Mutating an antibody Fv against guanylate kinase

The target is guanylate kinase from Actinomycetota: MGSSTAKPVFVITGTSGEGKSTLARRLVERMPELQLAVSATTRPQRPGEVDGRDYWFISEDEFDRRLGEDDFLEWVELPWGPGYRSGTLLSEIERIRGKGRAPLLEIETTGALAVHDRVPGAVTIFVTAPSREELEKRLRSRATENEGEIEERLDAAEQQLELESAFDHRIVNDDFERAFSELEEIVRGDLECAGTIPARDPSTR

The starting Fv, numbered sequentially along its heavy (H:) and light (L:) chains: VH: EVQLVQSGAEVKKPGASVKVSCKASGYTFTRHDIHWVRQAPGQGLEWMGRINPEYDVTNYAQKFQGRVTMTRDTSISTAYMELSRLRSDDTAVYYCARELQAYWGQGTLVTVSS VL: QSVLTQPPSVSEAPRQRVTISCSGSSSNFEDIDMHWYQQLPGKAPKLLIYYNDERLAGVSDRFSGSKSGTSASLAISGLQSEDEADYYCAAEIDDNINVVFGGGTKLTVL

Backbone model:
């Protein structure tokens, strides 16, 4: 029943090229308590894509209808096309929860912030590259770069850290297996707190 | 009607910064990303980044990370692109665009010379 | 050194057909859609084709797009002098976070 302890929503987001899709797929393979949410989109289905697996391919009129019914958890307009849109339906969240599973969203940063604002208790996880501290150590140890180039790289790292601070957890994908273990621990811990899975025996760590 | 009107041309010295504005009208400003694209004289288009005005979320092309800052003021429906530590190869026309679709600003020429 | 490679220029006679290619640098581009822009001299870019082969409303049916594997093509039939422009392909990469443009192709109508 839809109790006050409804299964938590997890969001994986991040910036370019950090393997978040691969982390998300492996997580749902390892944790049957999770299910990856399928986004809805109004863009045309590509050859090889499967409706209901890759996306829920819906019409612009259907998107508008559901938007008017407040059935979108988050949505964005795509940069190309006549105004194509994509988003996560609340009915998709309900569908996954109806199977006794916790929804996992793998979405871009704008959508992740919308979920954070709109879903109390949503767990947001930002996947990123190695930290500013590690970059700074490497740059200073090389001593041969000019001060301007070092300053640019440090400013880039600071811009990234500010974005990351908006999310509940940060994972550095420095080593895939290490990052995955950290991700799994975060998700498992929150599932245990929500009563979705039994708390682990402290003696096994 | 949807319009994006950019600030006027700028002449800057190396090492300085420039801030280009893009005033939007004719639509709900917070519902669409603003993209910034530049074009050096005689060269191709180069995507610099985007900003979501509702959440103030930015994504920058790696080349510009650390030198570019994209901001907005939702009270006046205006987006800004600031590029710091200018060098001569930053001389270009800078465009704002709503979603990279049909609506682009007129372009702002920034000249960096000593 | 764009990840999308276009020929620097093409030329063809009026009323003929020309194609402009755009090749992705890796096999990842097999699953990435291509978009096309026209830029007339002194003007902002104008979107023509999106998602490989969809034409923006108001764009002449003389323009068409296609994609095979990692390579996309823009075709222009019945060439007119007004078609002289620079043409760019574009795509989203890195999980639809970043945008890249091809190097551009200058079309000359002889």
């Amino acid at each position: 029943m839809g109790s006050s302890t409804a299964k938590p929503v997890f969001v994986i987001t991040g910036t370019s090229g950090e393997g978040k899709s691969t982390l998300a797929r492996r997580l749902v393979e390892r944790m049957p308590e999770l299910q990856l949410a399928v986004s809805a989109t109004t863009r045309p289905q590509r050859p090889g894509e499967v409706d209901g697996r890759d996306y829920w391919f819906i019409s612009e009129d259907e998107f508008d209808r559901r938007l008017g019914e407040d059935d979108f958890l988050e949505w964005v307009e795509l940069p190309w096309g006549p105004g194509y849109r994509s988003g996560t339906l609340l009915s998709e969240i309900e569908r996954i929860r109806g199977k006794g599973r916790a929804p996992l969203l793998e979405i871009e940063t704008t959508g992740a912030l919308a979920v954070h604002d709109r879903v109390p208790g949503a767990v947001t996880i930002f996947v990123t590259a190695p930290s500013r501290e590690e970059l700074e150590k490497r740059l200073r140890s090389r001593a041969t770069e000019n001060e301007g180039e070092i300053e640019e790289r440090l400013d880039a790292a600071e811009q990234q850290l500010e974005l990351e601070s908006a999310f509940d957890h940060r994972i550095v994908n420095d080593d895939f297996e290490r990052a995955f273990s950290e991700l799994e621990e975060i998700v498992r811990g929150d599932l245990e707190c929500a009563g979705t899975i039994p708390a682990r025996d402290p003696s096994t760590r | 009607e949807v319009q994006l009107v950019q600030s006027g041309a700028e002449v800057k010295k190396p090492g300085a910064s420039v801030k280009v504005s893009c005033k939007a009208s004719g639509y709900t400003f917070t519902r669409h990303d603003i993209h910034w694209v530049r074009q050096a004289p005689g060269q191709g288009l180069e995507w610099m980044g985007r900003i979501n005005p509702e959440y103030d979320v930015t994504n920058y092309a790696q080349k510009f990370q650390g030198r570019v800052t994209m901001t907005r003021d939702t009270s006046i429906s205006t987006a800004y692109m600031e590029l710091s530590r200018l060098r001569s190869d930053d001389t270009a026309v800078y465009y704002c665009a709503r979603e990279l679709q049909a609506y682009w600003g007129q372009g702002t020429l920034v000249t960096v010379s000593s | 050194q764009s990840v999308l490679t276009q020929p620097p220029s093409v030329s063809e006679a009026p009323r003929q057909r020309v194609t402009i290619s755009c090749s992705g640098s890796s096999s990842n581009f097999e699953d990435i859609d291509m978009h096309w822009y026209q830029q007339l001299p002194g003007k902002a870019p104008k979107l023509l084709i999106y998602y490989n082969d969809e034409r923006l409303a108001g764009v002449s049916d003389r323009f068409s797009g296609s994609k095979s594997g990692t390579s996309a093509s823009l075709a222009i039939s019945g060439l007119q002098s007004e078609d002289e422009a620079d043409y760019y392909c574009a795509a989203e990469i890195d999980d639809n976070i970043n945008v890249v443009f091809g190097g551009g192709t200058k079309l000359t109508v002889l």

All structures and binding effects described here are inferred by computation, not observed in experiments.

The first step is L:Y51Q, and predicted affinity falls sharply. In the starting design, L:Tyr51 of CDR-L2 rests against Arg43, Trp80 and Tyr84 of the target (target residues carry no prefix). Glutamine offers these neighbors less surface, which may matter, but the mutant cannot be placed reliably on the target, so there are no new contacts to check. The starting design remains the baseline.

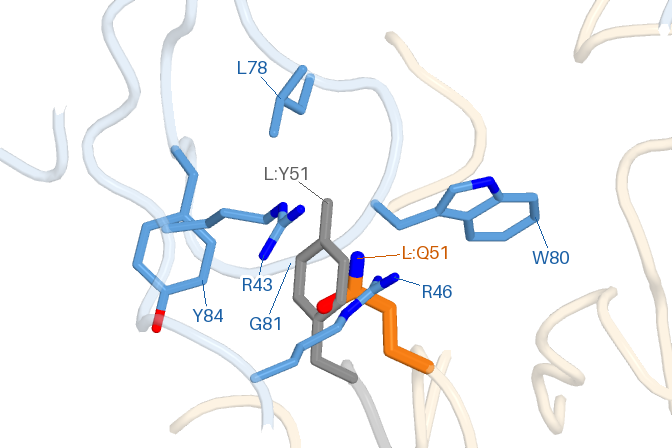
L:Y51Q near Arg43, Trp80 and Tyr84, with the old side chain gray, the new one orange and target residues blue. Throughout, dashed lines are the polar contacts of just the one model drawn; the discussion ignores those that don't recur across predictions.

Next, L:D94I leaves predicted binding about the same. The CDR-L3 aspartate lies against Ser16, while the isoleucine only grazes Gly17, so its hydrophobic bulk apparently finds little to cover. Elsewhere H:Tyr55 gains a hydrogen bond to Arg118, and H:Gln101 and L:Glu92 slip off Pro79. The mutation is dropped.

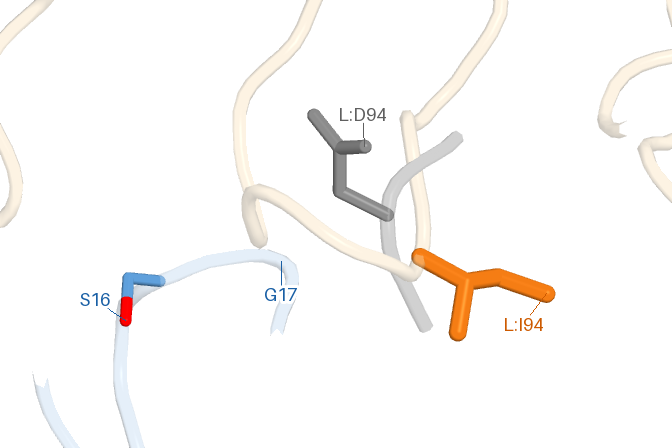
L:D94I beside Ser16 and Gly17.

With H:N52T + L:H35V, predicted binding is weaker. In CDR-H2, threonine keeps only a trace of the asparagine's contact with Thr110, and neighboring H:Val57 leaves Thr109. In CDR-L1, valine still meets Trp80, though without histidine's flat, polar ring. The heavy framework also loses a hydrogen bond to Gln159. Either mutation could be responsible, and neither is kept.

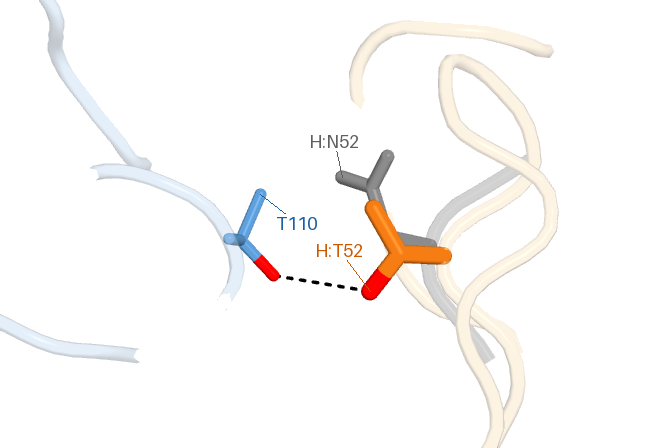
H:N52T next to Thr110.

H:H32L + H:Y55F is predicted to destabilize the complex severely. In the baseline, H:His32 of CDR-H1 hydrogen-bonds to Glu77, and H:Tyr55 of CDR-H2 lies on the helix carrying Leu113 and Ala114. Leucine cannot make that hydrogen bond, whereas phenylalanine retains the ring and loses only the hydroxyl. That casts suspicion on the leucine, but no trustworthy pose emerges to confirm it. The pair is discarded.

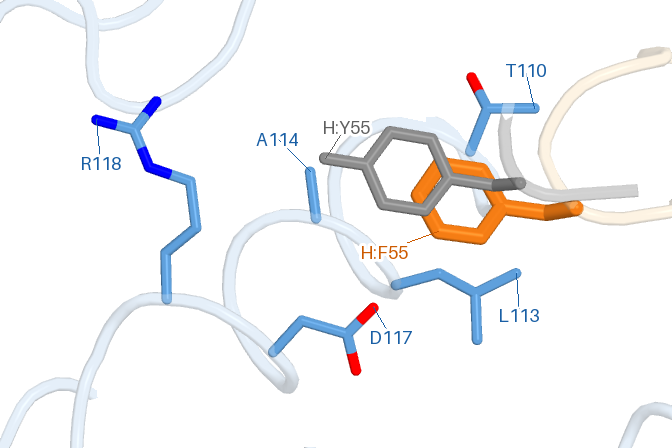
H:Y55F with Leu113, Ala114 and Arg118.

H:E99G is computed to be favorable and becomes the baseline. The CDR-H3 glutamate sits against Pro79 and Glu77, putting two negative charges close together. Glycine gives up most of that contact but removes the repulsion, the likely source of the gain. Around it, H:His32 settles against Glu77 and H:Leu100 forms a main-chain hydrogen bond with Pro79, although a few contacts loosen, including that of H:Gln101 with Pro79.

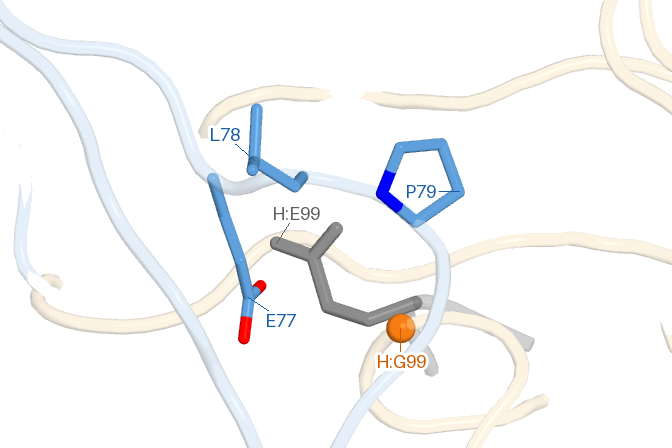
H:E99G alongside Glu77, Leu78 and Pro79.

Predicted affinity falls with H:H32K + L:D94H. Lysine turns the histidine's hydrogen bond to Glu77 into a salt bridge and reaches the Gly83 backbone, but it also brings positive charge close to Arg85, as H:Arg31 now does too. The bond between H:Leu100 and Pro79 disappears. At L:94, a marginal contact with Ser16 gives way to nothing persistent. The new salt bridge may not pay for the repulsion and the lost backbone bond, and the baseline stands.

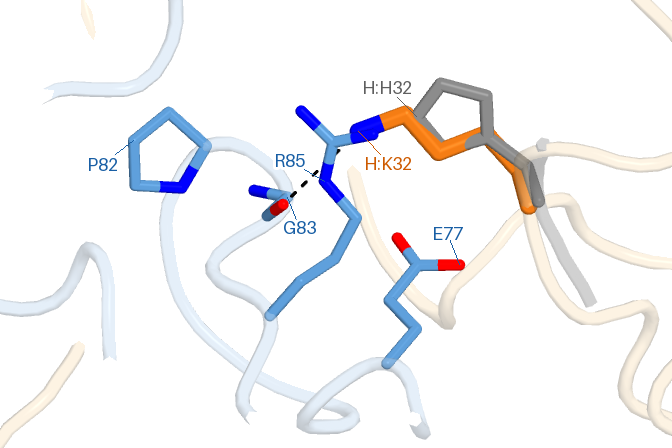
H:H32K among Glu77, Gly83 and Arg85.

H:H35F makes no appreciable difference to predicted affinity. Phenylalanine at this CDR-H1 position reaches Pro79, which the histidine only brushes, and H:Asn52 picks up a hydrogen bond to the Trp75 backbone. An aromatic ring against proline is usually a good pairing, so the contacts do not explain the flat result. The histidine stays.

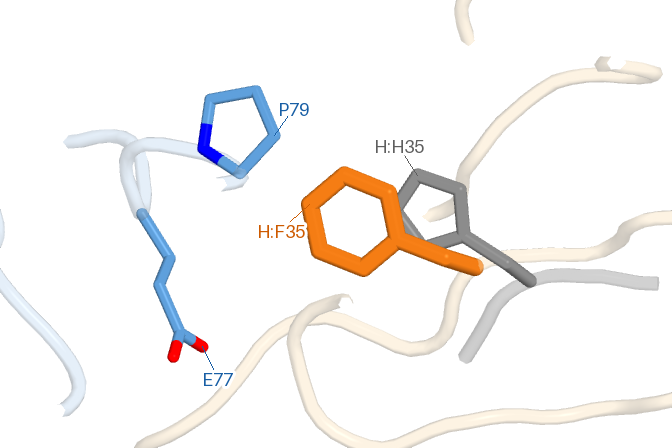
H:H35F near Glu77 and Pro79.

L:D95S is likewise computed to be neutral and is not kept. The CDR-L3 aspartate forms a salt bridge with Lys20, whereas serine only skims Gly17, Lys20 and Glu108. New hydrogen bonds from H:Arg50 to Thr110 and from L:Asn96 to the Gly14 backbone may compensate, or the salt bridge may simply be worth little.

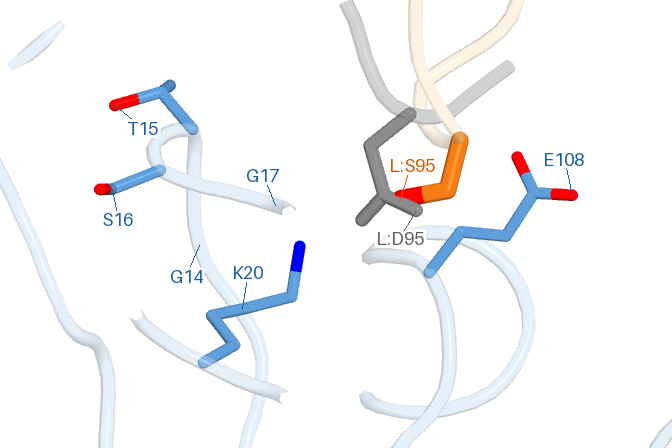
L:D95S with Gly17, Lys20 and Glu108.

For H:Y55F + L:D94L, predicted binding is essentially unchanged, and the baseline holds. Phenylalanine keeps the tyrosine's packing against Ala114 and Arg118 but forfeits its hydrogen bonds to Trp75 and Arg118. The leucine makes a backbone hydrogen bond to Ser16. Unless these effects cancel, the hydroxyl is dispensable, which points again to H:H32L in the earlier severe loss, albeit on a different baseline.

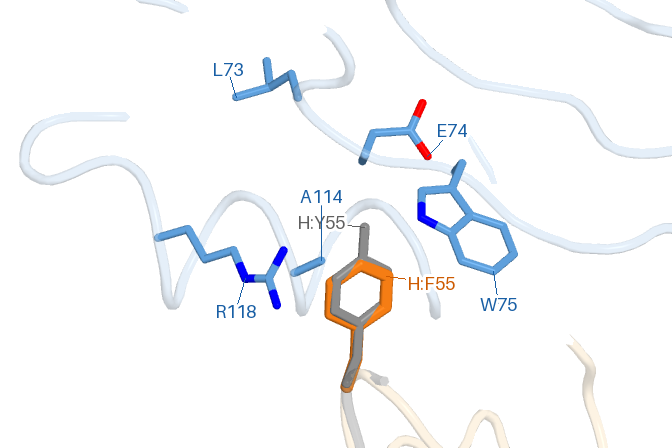
H:Y55F with Trp75, Ala114 and Arg118.

H:Q101G + L:E92T is predicted to stabilize the complex, and both mutations are carried forward. In CDR-H3, glycine surrenders the glutamine's hydrogen bonds to Glu77 and the backbone of Leu78 and Pro79. In CDR-L3, glutamate lies against Pro79 and Trp80, while threonine keeps the Trp80 contact and adds a hydrogen bond to it. L:Leu47 meets Gly81, H:Arg50 bonds to Thr110, and H:Tyr55 bonds to the Trp75 backbone. Smaller side chains and one less charge plausibly let the target's Trp80 loop seat better, though the credit cannot be divided.

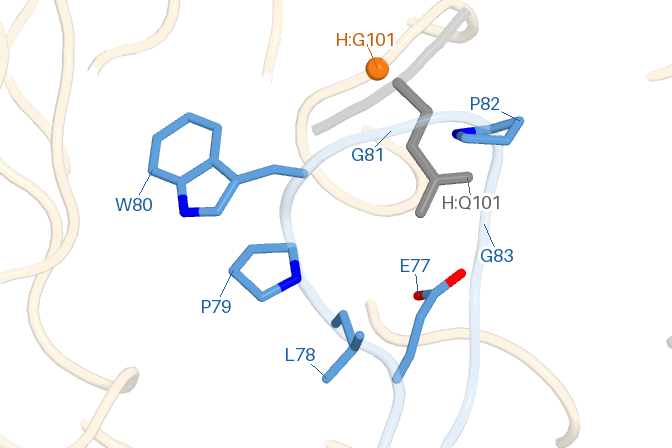
H:Q101G beside the target segment from Glu77 to Gly83.

L:Y51R leaves predicted affinity level and is set aside. Arginine loses the tyrosine's contact with Trp80 and approaches the like-charged Arg46, while H:Tyr55 gains contact with Thr110. These changes hardly explain why arginine is tolerated when glutamine was so costly. The altered baseline may lean less on this position.

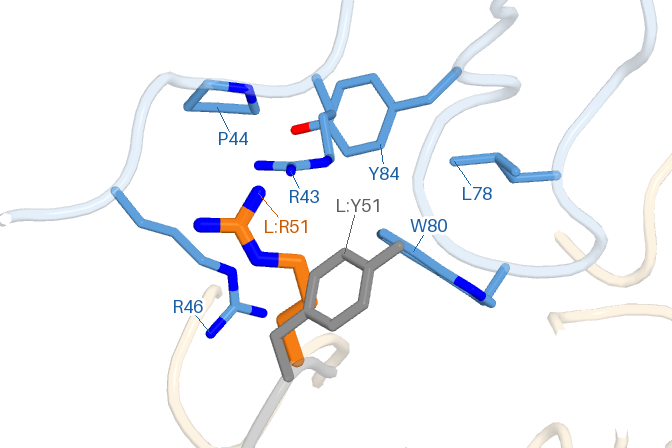
L:Y51R near Arg46, Trp80 and Tyr84.

On its own, L:D94H has no clear effect on predicted binding and is not adopted. The aspartate glances off Ser16, and the histidine does the same with Ser16 and Gly17. This suggests that the lysine drove the loss in H:H32K + L:D94H, although the baseline has since changed.

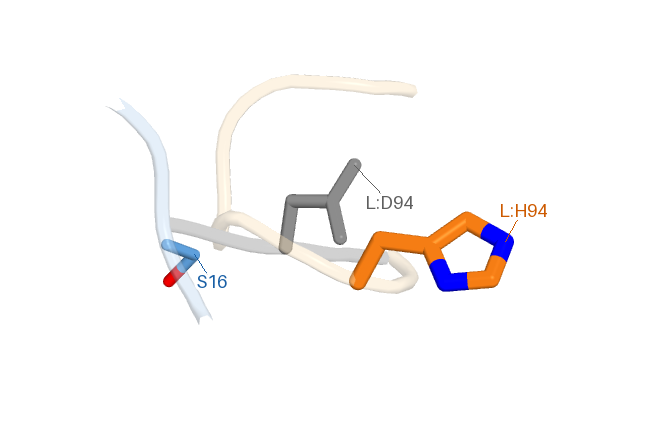
L:D94H next to Ser16.

With H:D33N, predicted affinity holds steady. This CDR-H1 residue hydrogen-bonds to Glu77 through its backbone, so asparagine preserves the bond while removing a negative charge near that glutamate. Any relief may be small, or offset by the loss of the framework salt bridge between H:Arg67 and Glu152. The aspartate remains.

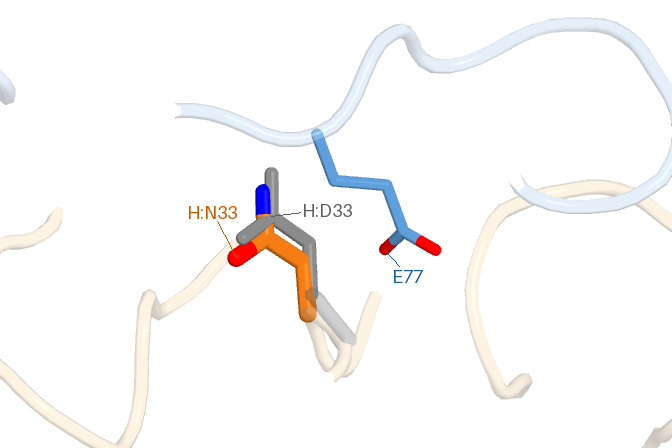
H:D33N beside Glu77.

L:D94S neither strengthens nor weakens predicted binding, so the baseline is retained. Serine, like aspartate, makes only fleeting contact with Ser16. Acidic, hydrophobic and polar residues all behave alike here, as expected at the rim of an interface.

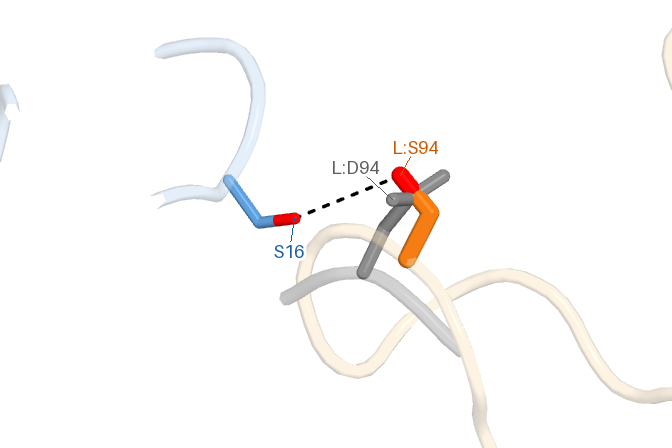
L:D94S next to Ser16.

H:L100G + L:L56P is computed to be about neutral and is not taken up. Glycine loses the leucine's packing against Pro79 and Trp80 but keeps the main-chain hydrogen bond with Pro79. At the edge of CDR-L2, proline gives up the other leucine's contact with Pro82. Both side chains appear expendable, and H:100 may contribute mainly through its backbone.

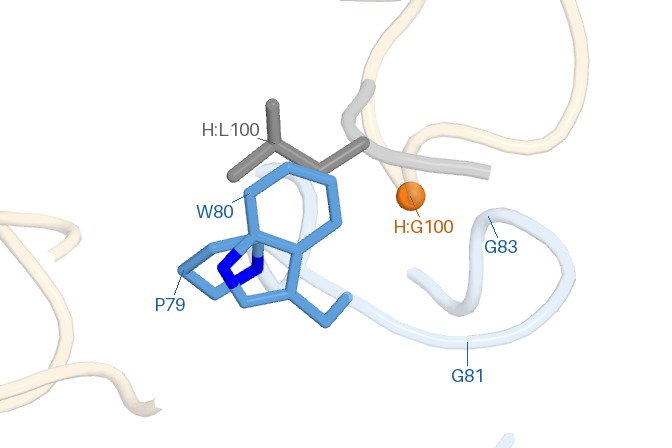
H:L100G with Pro79, Trp80 and Gly81.

Predicted binding weakens with H:R50Y + H:G101V, and the pair is rejected. In CDR-H2, tyrosine still hydrogen-bonds to Thr110 but cannot replace the arginine's salt bridge with Glu108. Valine reaches Trp80, yet L:Leu47 leaves Gly81 and H:Tyr55 loses its bond to the Trp75 backbone, undoing contacts that arrived with H:Q101G + L:E92T. Crowding of the loop, the missing salt bridge, or both could account for the loss.

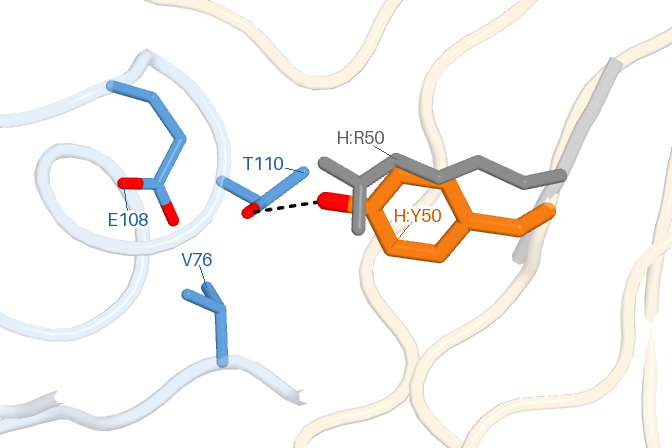
H:R50Y near Val76, Glu108 and Thr110.

Predicted affinity rises with H:N52S, which becomes the baseline. Serine retains little of the asparagine's contact with Thr110, but nearby H:Glu54 exchanges a hydrogen bond to Trp75 for a salt bridge with Arg118. The smaller residue may let CDR-H2 shift into that pairing. Threonine also eased off Thr110 without producing this bridge, though it is branched and was tested only alongside L:H35V on the starting design.

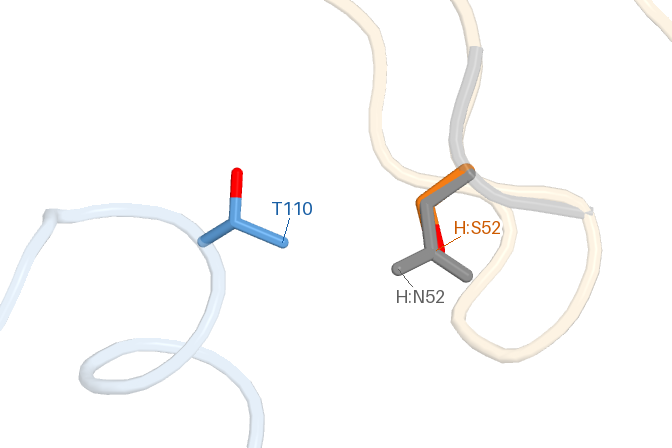
H:N52S beside Thr110, with the old binder laid onto the new pose.

The best design overall carries H:N52S + H:E99G + H:Q101G + L:E92T. Its predicted binding is far stronger than the starting design's, and its interface is modelled with confidence.

Its sequence is: VH: EVQLVQSGAEVKKPGASVKVSCKASGYTFTRHDIHWVRQAPGQGLEWMGRISPEYDVTNYAQKFQGRVTMTRDTSISTAYMELSRLRSDDTAVYYCARGLGAYWGQGTLVTVSS VL: QSVLTQPPSVSEAPRQRVTISCSGSSSNFEDIDMHWYQQLPGKAPKLLIYYNDERLAGVSDRFSGSKSGTSASLAISGLQSEDEADYYCAATIDDNINVVFGGGTKLTVL

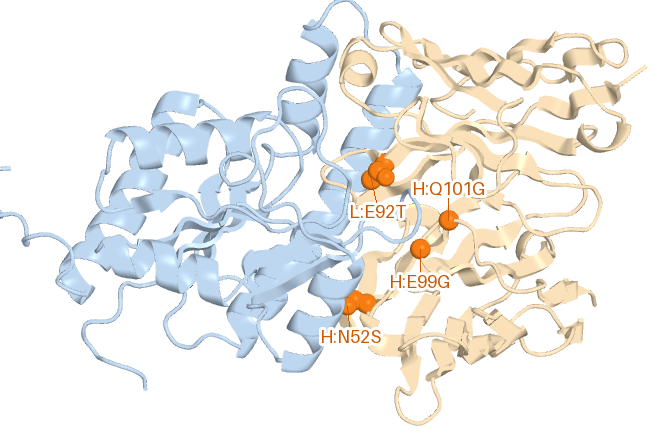
The final complex, with the target pale blue, the binder pale orange and side chains that differ from the start as orange spheres.

The predictions favor a binder that makes room for the target's loop from Pro79 to Tyr84. Trp80 is the centerpiece, enclosed by L:His35, L:Tyr37, L:Tyr51, L:Ala90, L:Thr92, L:Val99 and H:Leu100, with hydrogen bonds from the histidine and threonine. L:Tyr50 covers Gly81, Pro82 and Tyr84. This region suits aromatic and small uncharged side chains, along with glycines at H:99 and H:101 flanking the backbone bond to Pro79.

Beside the loop, Glu77 and Arg85 appear best served by histidine at H:32, which can donate a hydrogen bond without carrying a full charge. CDR-H2 favors serine at H:52, an acid at H:54 for Arg118 and an aromatic ring at H:55 against Ala114 and Arg118.

The predictions argue against glutamate at H:99 and glutamine at L:51. On the less certain evidence of paired mutations, they also disfavor leucine or lysine at H:32, and adding bulk at H:101 while removing H:Arg50. Changes at L:94 and L:95, or extra packing from H:35, offer little computed gain. Every step that raises predicted affinity does so with smaller side chains, apparently by relieving repulsion or letting neighboring residues fit better.